# Nanobody changes against Leptolinea MoaD

The target is the molybdenum cofactor biosynthesis protein MoaD from Leptolinea.

Target sequence: MVNINLHAVFSVETGVKKFRLDIPEGTPAGKAILQIVALYPALRKYWITEDNGLSEHVFVVLNGKDIYTYPEGLQTLLTAEDTLDFFSPLAGG

Starting nanobody, numbered sequentially: EVQLAESGGGLVEPGGSLRLSCAASGRTISDLKLGWGRQAPGKQRELVATILPDGITAYVDSVKGRFTISRDNAKNTVYLQMNSLKPEDTAVYYCNAAPPGGDQRTGGSWGQGTQVTVSS

In silico complex, binder last:
Amino acid sequence: MVNINLHAVFSVETGVKKFRLDIPEGTPAGKAILQIVALYPALRKYWITEDNGLSEHVFVVLNGKDIYTYPEGLQTLLTAEDTLDFFSPLAGG
Amino acid sequence: EVQLAESGGGLVEPGGSLRLSCAASGRTISDLKLGWGRQAPGKQRELVATILPDGITAYVDSVKGRFTISRDNAKNTVYLQMNSLKPEDTAVYYCNAAPPGGDQRTGGSWGQGTQVTVSS
């Protein structure tokens, strides 16, 4: 349902570059990120802070736009055919 | 700790369907992350479908829309429905189980595998 692209170190750590996440319509982007970490726990050290917030060391792009350009940020609701790209701001990590 | 036994593999023509089953024993699967991996000749094993305890599923792009993972916690069984099979799907298919916080690739339990052959 939602297309996921992992770039650079994130694809190396998980062994997967592209996958489809089948989640309910209207799932907030922040919750989808937690589900991706549940699928691929190696991402936790890169994406999740000790306070369970999103690390500044991952750049989240929804449909080609930085997630924080959306008014609701990580609360932005996902729909079918949305694409999330995850980039490392420092290539290789 | 968890024992996994795959079945349902076989020889099928391109475009055909197979349903793989994986019977688990030694513990219940309801709180486990479950998946199916496959290993083609000369290649590394790849995880192709995963299901979380809460029912969220994920699929590698090469099988999207053709494969469906499901679980039956009452029967302690996980399934892979494979439709529209292609010769490139030929592989040994392995069932996988891991704790929700565990890495399936490095830390999970794998079954013995079942051969799927798609003749061209």
């Amino acid at each position: 349902m939602v297309n996921i692209n992992l770039h650079a170190v994130f694809s190396v750590e998980t062994g997967v570059k592209k996958f489809r996440l089948d989640i309910p319509e209207g799932t907030p982007a922040g919750k989808a990120i937690l589900q991706i970490v549940a699928l691929y726990p190696a991402l936790r050290k890169y994406w999740i802070t000790e306070d369970n917030g999103l690390s500044e060391h991952v750049f989240v792009v929804l449909n080609g736009k930085d997630i924080y350009t959306y008014p609701e940020g990580l609360q932005t609701l996902l729909t079918a055919e949305d694409t999330l790209d995850f980039f490392s701001p420092l290539a290789g990590g | 700790e968890v024992q996994l036994a795959e079945s349902g593999g076989g020889l099928v023509e391109p475009g055909g369907s197979l349903r793989l089953s994986c019977a688990a024993s030694g513990r219940t699967i309801s709180d486990l992350k479950l998946g199916w991996g496959r290993q083609a000749p000369g290649k590394q094993r790849e995880l192709v479908a995963t299901i979380l305890p809460d029912g969220i599923t994920a699929y590698v792009d090469s099988v999207k829309g053709r494969f469906t993972i499901s679980r039956d916690n009452a029967k302690n069984t996980v399934y892979l429905q494979m439709n529209s099979l292609k010769p490139e799907d030929t592989a040994v298919y392995y069932c996988n189980a891991a704790p929700p916080g565990g890495d399936q690739r490095t830390g999970g339990s794998w079954g013995q595998g079942t051969q799927v052959t798609v003749s061209s």

All structures and binding outcomes here are computed estimates, and none has been tested at the bench.

## Design 1: I56V, Y59T and G102N

In the binder's CDR2, Ile56 rests against target Ile23 and Gln35, while Tyr59 forms a backbone-to-backbone hydrogen bond with target Arg20. Gly102 in CDR3 grazes target Pro41. With these changes, predicted binding gets better, and this becomes the working design.

The new residues keep those contacts, and binder Asp61 now lies against target Lys18, pairing backbones with it. That may extend the pairing along the target's strand, though no single change can take the credit.

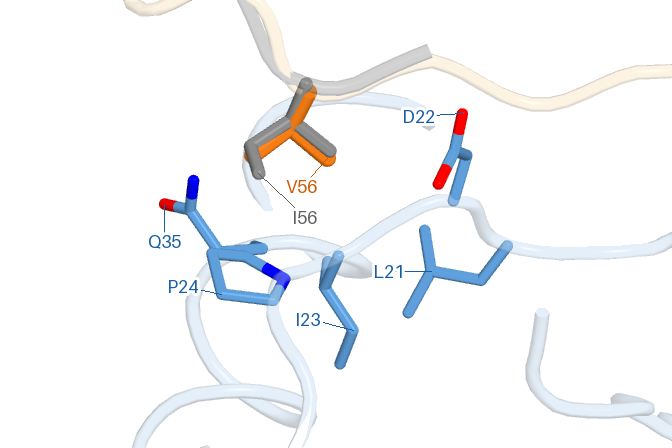
I56V near target Ile23 and Gln35, with the old side chain in gray, the new one in orange and target residues in blue. Throughout, dashed lines are the polar contacts of just the one model drawn; the text follows the consensus of the predictions, so the two can differ.

## Design 2: P100R

Pro100 in CDR3 lightly touches target Ala38 and Pro41. Set against the working design, the variant is predicted to be a far weaker binder.

It has no reliable pose. Proline restricts the backbone, so its job may be to hold the loop in shape.

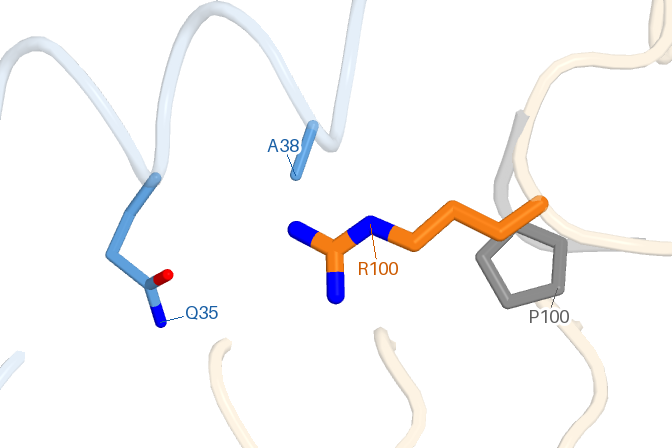
P100R overlaid on the earlier pose, near target Gln35 and Ala38.

## Design 3: A58V

Ala58 in CDR2 nestles against target Phe19 and Leu39. The computed verdict on valine is strongly detrimental.

No convincing complex emerges. Valine suits hydrophobic neighbors chemically, but there is probably little room beyond alanine's methyl group.

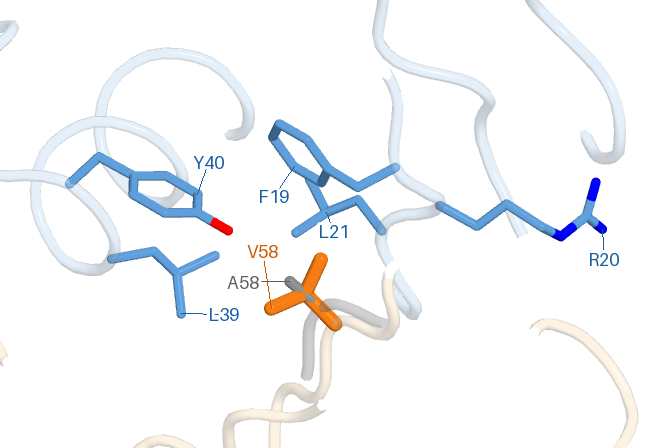
A58V beside target Phe19, Leu39 and Tyr40.

## Design 4: T59Y, N102R and R105L

Binder Thr59 pairs backbones with target Arg20, and Asn102 grazes target Pro41. Arg105 in CDR3 hydrogen-bonds to the backbone of target Glu13 and Thr14. The predicted effect on binding is a reduction.

Tyr59 keeps the pairing and reaches target Met1, Arg102 still only brushes target Pro41, and Leu105 has no lasting contact. Binder Lys64 also sits against the like-charged target Arg20. The lost hydrogen bonds and that repulsion could both contribute.

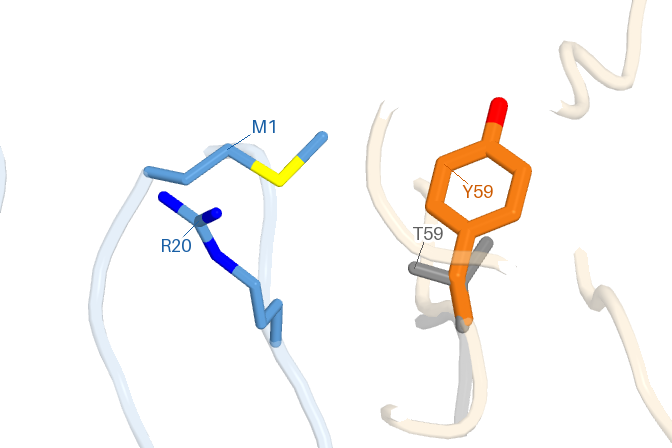
T59Y with target Met1 and Arg20.

## Design 5: T50V, G101Y and R105Q

Thr50 in CDR2 leans on target Leu39, Gly101 in CDR3 skims target Pro41, and Arg105 bonds to the backbone of target Glu13 and Thr14. Here, modeled binding gets much worse.

The binder's placement is uncertain. Losing a hydroxyl, crowding the loop and giving up arginine's reach are all possible causes.

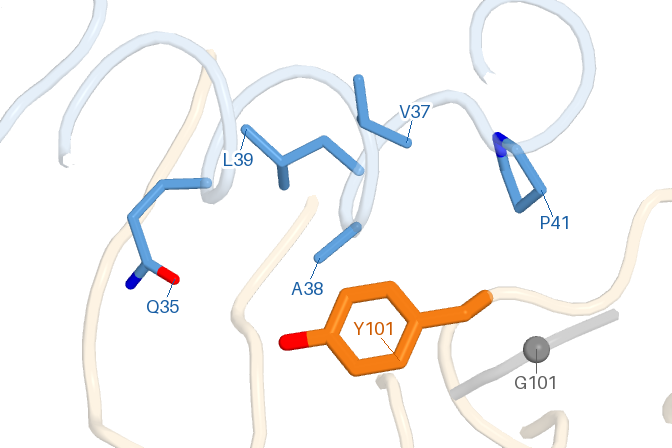
G101Y overlaid on the earlier pose, near target Ala38, Leu39 and Pro41.

## Design 6: A58Q

Binder Ala58 contacts target Phe19 and Leu39. The glutamine variant is expected to bind far more weakly than the working design.

No dependable pose is found. Glutamine is both longer and polar, probably a poor match for a snug hydrophobic spot.

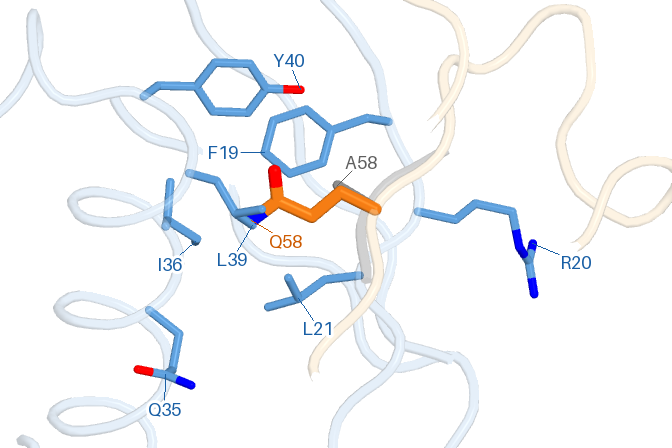
A58Q overlaid on the earlier pose, near target Phe19, Leu39 and Tyr40.

## Design 7: K33Y

Lys33 in CDR1 hydrogen-bonds to the backbone of target Ala38. Tyrosine is predicted to be highly detrimental.

The complex is no longer well defined. Lysine's flexible chain can bring a positive charge to backbone carbonyls near the end of a helix, which a rigid ring probably cannot mimic.

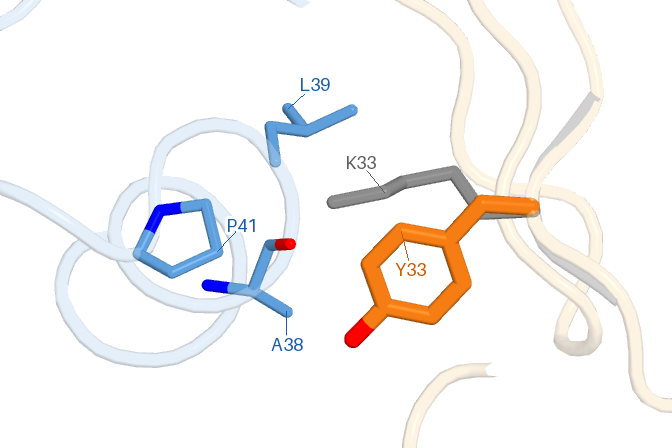
K33Y overlaid on the earlier pose, near target Ala38, Leu39 and Pro41.

## Design 8: A58L

The methyl of binder Ala58 sits against target Phe19 and Leu39. The computed effect of leucine is a large reduction in binding.

Again there is no trustworthy pose. Two hydrophobic replacements and a polar one have all fared badly, pointing to size as the likely limit.

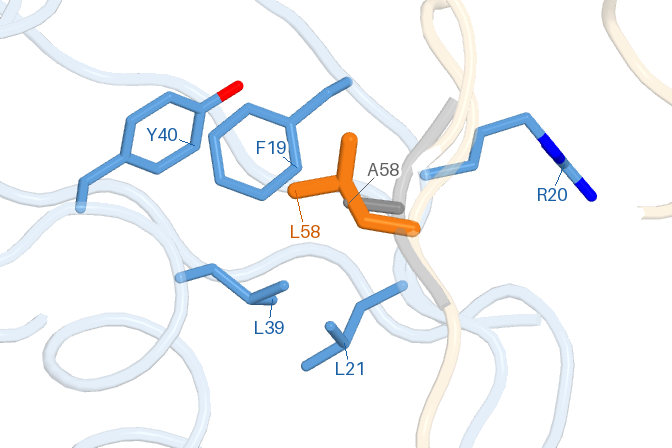
A58L beside target Phe19, Leu39 and Tyr40.

## Design 9: T57V

Thr57 in CDR2 pairs backbones with target Asp22. With valine, predicted binding gets better, and T57V joins the working design.

The same hydrogen bond remains, so the contacts don't explain the gain. Valine keeps threonine's branched shape and favors extended backbones, which may suit this pairing.

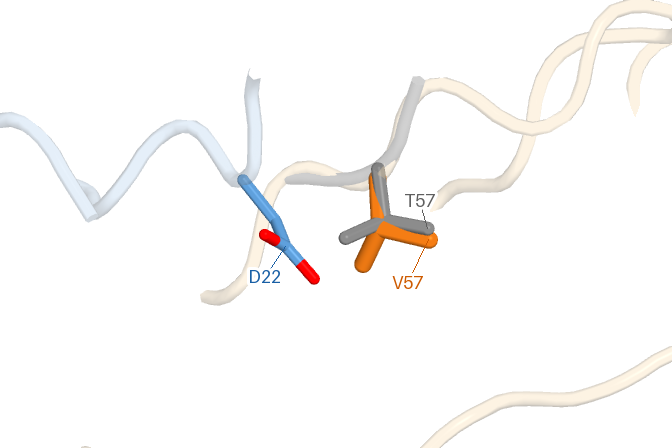
T57V next to target Asp22.

## Design 10: T59Y

Binder Thr59 shares a backbone hydrogen bond with target Arg20. Against the working design, the tyrosine variant is a much weaker binder in the model.

Tyr59 retains that bond and adds contact with target Met1, so no lost contact accounts for the drop. The result does suggest that Y59T helped in design 1.

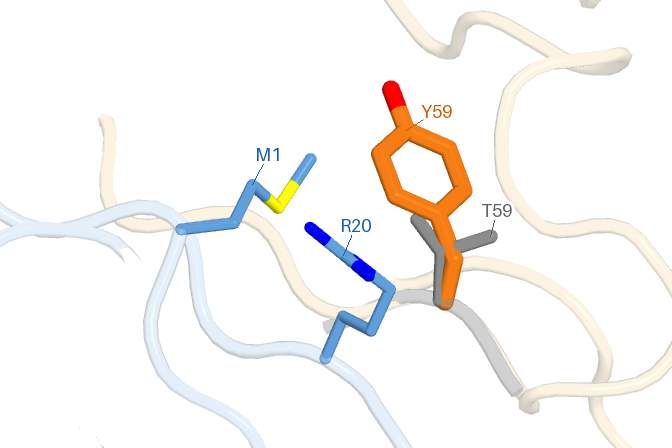
T59Y with target Met1 and Arg20.

## Design 11: T50V, L52Y and G101K

Binder Thr50 touches target Leu39, Leu52 in CDR2 covers target Ala38 and Leu39, and Gly101 grazes target Pro41. The computed verdict is strongly detrimental.

The binder finds no clear placement. Tyrosine may crowd the target's helix, but this design also shares T50V and the loss of Gly101 with design 5, leaving the cause open.

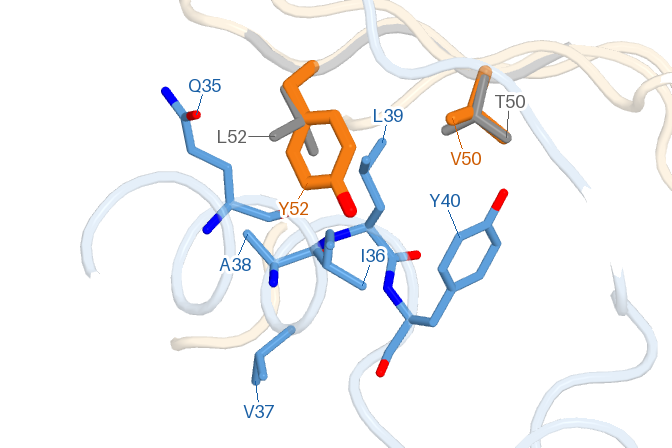
L52Y and T50V overlaid on the earlier pose, near target Ala38 and Leu39.

## Design 12: D54N

Asp54 in CDR2 bonded to target Gln35 in the starting nanobody but has no consistent contact in the working design. The predicted effect of asparagine is an improvement, and the change is kept.

Asn54 hydrogen-bonds to target Gln35. A neutral amide can both donate and accept, which probably makes it a more adaptable partner for glutamine.

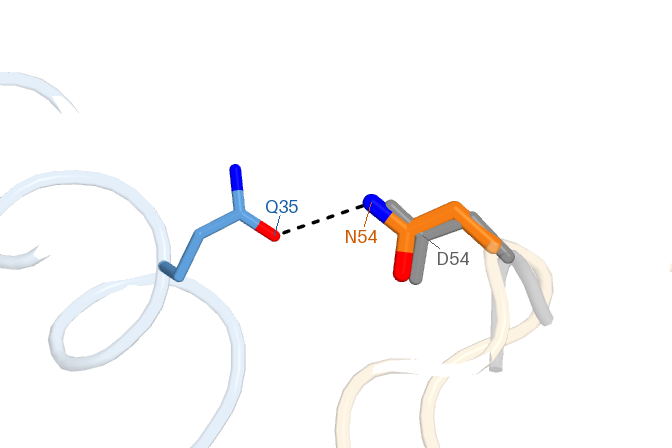
D54N next to target Gln35.

## Design 13: V56I, V57I and A58Q

Binder Val56 contacts target Ile23 and Gln35, Val57 pairs with target Asp22, and Ala58 meets target Phe19 and Leu39. With all three enlarged, modeled binding gets much worse.

The nanobody adopts a different pose: Ile56 meets target Val61, Gln58 meets target Lys65 and Thr69, and Ile57 has no stable partner. A58Q was damaging alone, making it the likeliest cause.

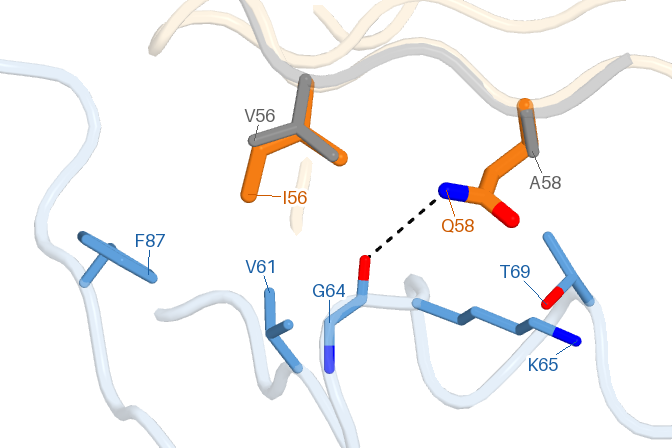
A58Q and V56I near target Val61, Lys65 and Thr69, with the earlier binder overlaid on the variant's pose.

## Design 14: R105K

Binder Arg105 lies against target Thr14 and bonds to the backbone of target Glu13 and Thr14. The lysine variant is predicted to be a weaker binder than the working design.

Lys105 only brushes target Thr14 and Gly15. Since the charge is unchanged, arginine's reach and multiple hydrogen-bond donors seem to be what matter.

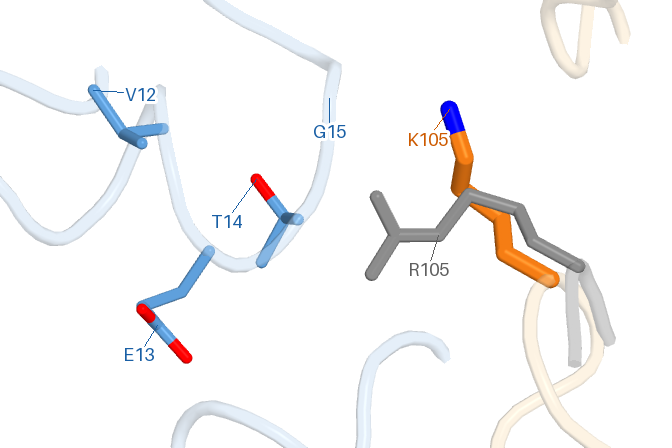
R105K near target Glu13, Thr14 and Gly15.

## Design 15: P100G

Binder Pro100 makes glancing contact with target Ala38 and Pro41. Glycine comes out as highly detrimental to predicted binding.

Gly100 has no steady partner, and binder Arg105 loses its bond to target Thr14. Binder Lys33 and Val60 gain contacts with target Leu39 and Val16, respectively. With both a large and a tiny replacement faring badly, proline's rigidity is probably what positions CDR3.

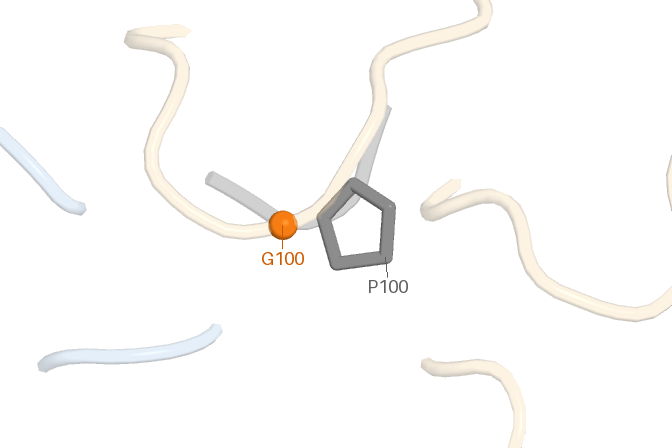
P100G, with no target residue close enough to draw.

## Design 16: L52W, T59D and N102V

Binder Leu52 rests on target Ala38 and Leu39, Thr59 pairs with target Arg20, and Asn102 skims target Pro41. The expected effect is a large reduction in binding.

No reliable pose results. Tryptophan may be too bulky, and aspartate tends to suit strands poorly, but neither change is tested alone.

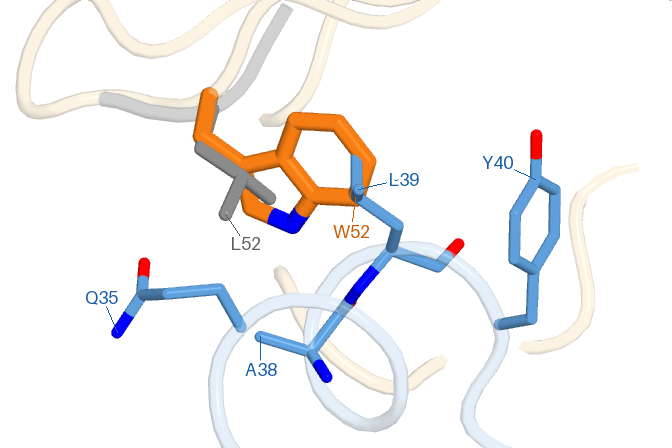
L52W overlaid on the earlier pose, near target Gln35, Ala38 and Leu39.

## Design 17: V56A, D103S and R105F

Binder Val56 sits against target Ile23 and Gln35, Asp103 in CDR3 grazes target Pro41 and Ala42, and Arg105 bonds to target Glu13 and Thr14. Together, the changes make predicted binding much worse.

The pose is unresolved. Alanine offers less hydrophobic surface and phenylalanine's ring cannot replace arginine's hydrogen bonds, though losing Asp103 could matter too.

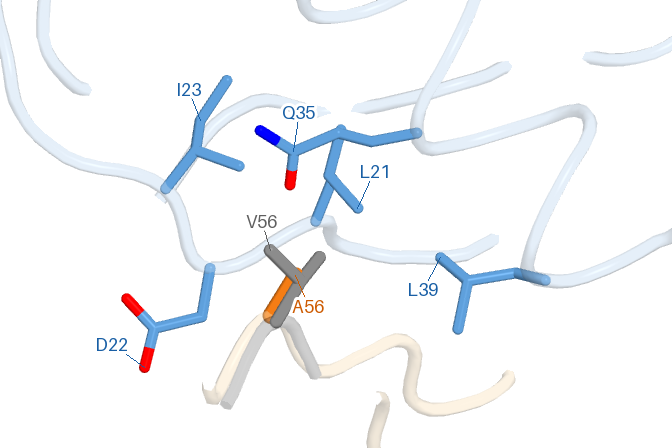
V56A near target Ile23, Gln35 and Leu39.

## Design 18: I29V, T59Y and R105L

Ile29 in CDR1 has no regular target contact. Binder Thr59 pairs with target Arg20, and Arg105 bonds to target Glu13 and Thr14. This variant is computed to bind far more weakly than the working design.

Val29 also lacks a steady partner, Tyr59 keeps its pairing and reaches target Met1, and Leu105 merely brushes target Thr14. T59Y alone was costly, and losing arginine's bonds probably adds to that.

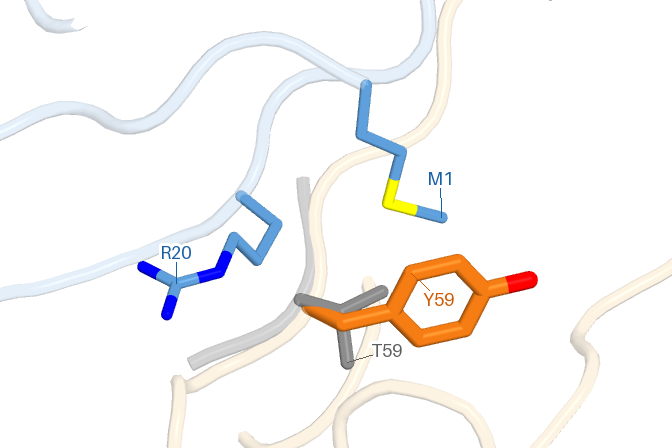
T59Y with target Met1 and Arg20.

## Design 19: D103E

Binder Asp103 lightly touches target Pro41 and Ala42. The predicted verdict on glutamate is strongly detrimental.

Glu103 presses against both residues and hydrogen-bonds to the backbone of target Ala42. These added contacts don't explain the loss, although the longer side chain might disturb the loop.

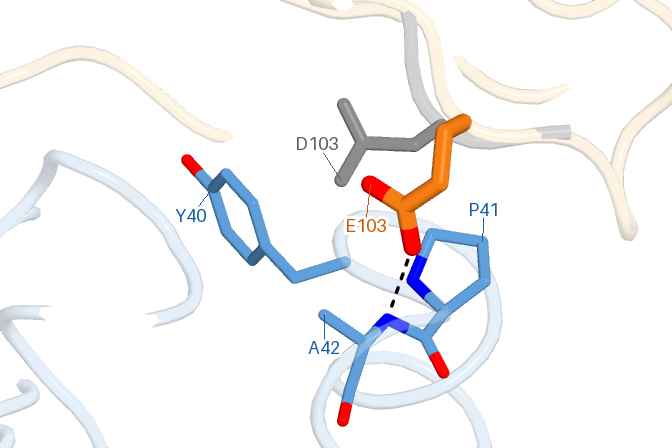
D103E near target Tyr40, Pro41 and Ala42.

## What the predictions favor against MoaD

Design 12 is the best overall, carrying D54N, I56V, T57V, Y59T and G102N. It has a confidently modeled interface and is predicted to bind far better than the starting nanobody.

Final sequence: EVQLAESGGGLVEPGGSLRLSCAASGRTISDLKLGWGRQAPGKQRELVATILPNGVVATVDSVKGRFTISRDNAKNTVYLQMNSLKPEDTAVYYCNAAPPGNDQRTGGSWGQGTQVTVSS

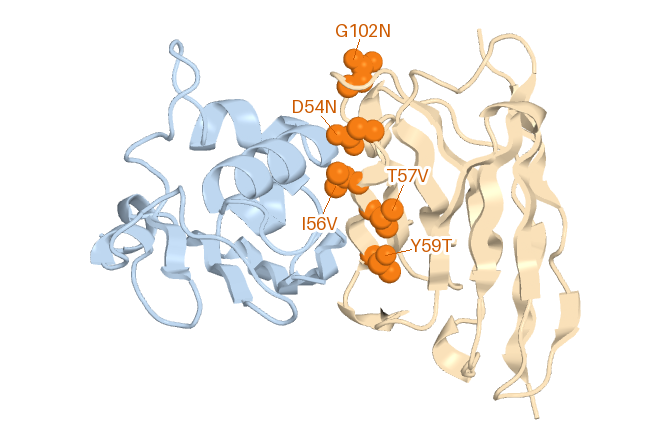
The final complex, with the target in pale blue, the binder in pale orange and side chains that differ from the start as orange spheres.

The predictions favor a binder that runs along the target's strand, with binder positions 57, 59 and 61 pairing backbones with target Asp22, Arg20 and Lys18. Compact, branched side chains do well here: valine over threonine at 57, and threonine over tyrosine at 59.

Beside that strand, binder Ala58 fits against target Phe19 and Leu39, and every larger replacement tried fares badly. Binder Thr50, Leu52 and Val56 cover the neighboring surface around target Leu39, Ala38 and Ile23. Modest side chains look suitable there, though these positions were changed only in combination.

The favored polar contacts are binder Lys33 to the backbone of target Ala38 and Leu39, Asn54 to target Gln35, and Arg105 to the backbone of target Glu13 and Thr14. In CDR3, the models also prefer Pro100 and Asp103 despite their faint contacts.

The predictions argue against adding bulk at binder position 58, putting tyrosine at 33 or 59, or replacing Pro100 or Arg105. They also caution against chasing extra contacts, since both Tyr59 and Glu103 touch more of the target yet lower predicted binding.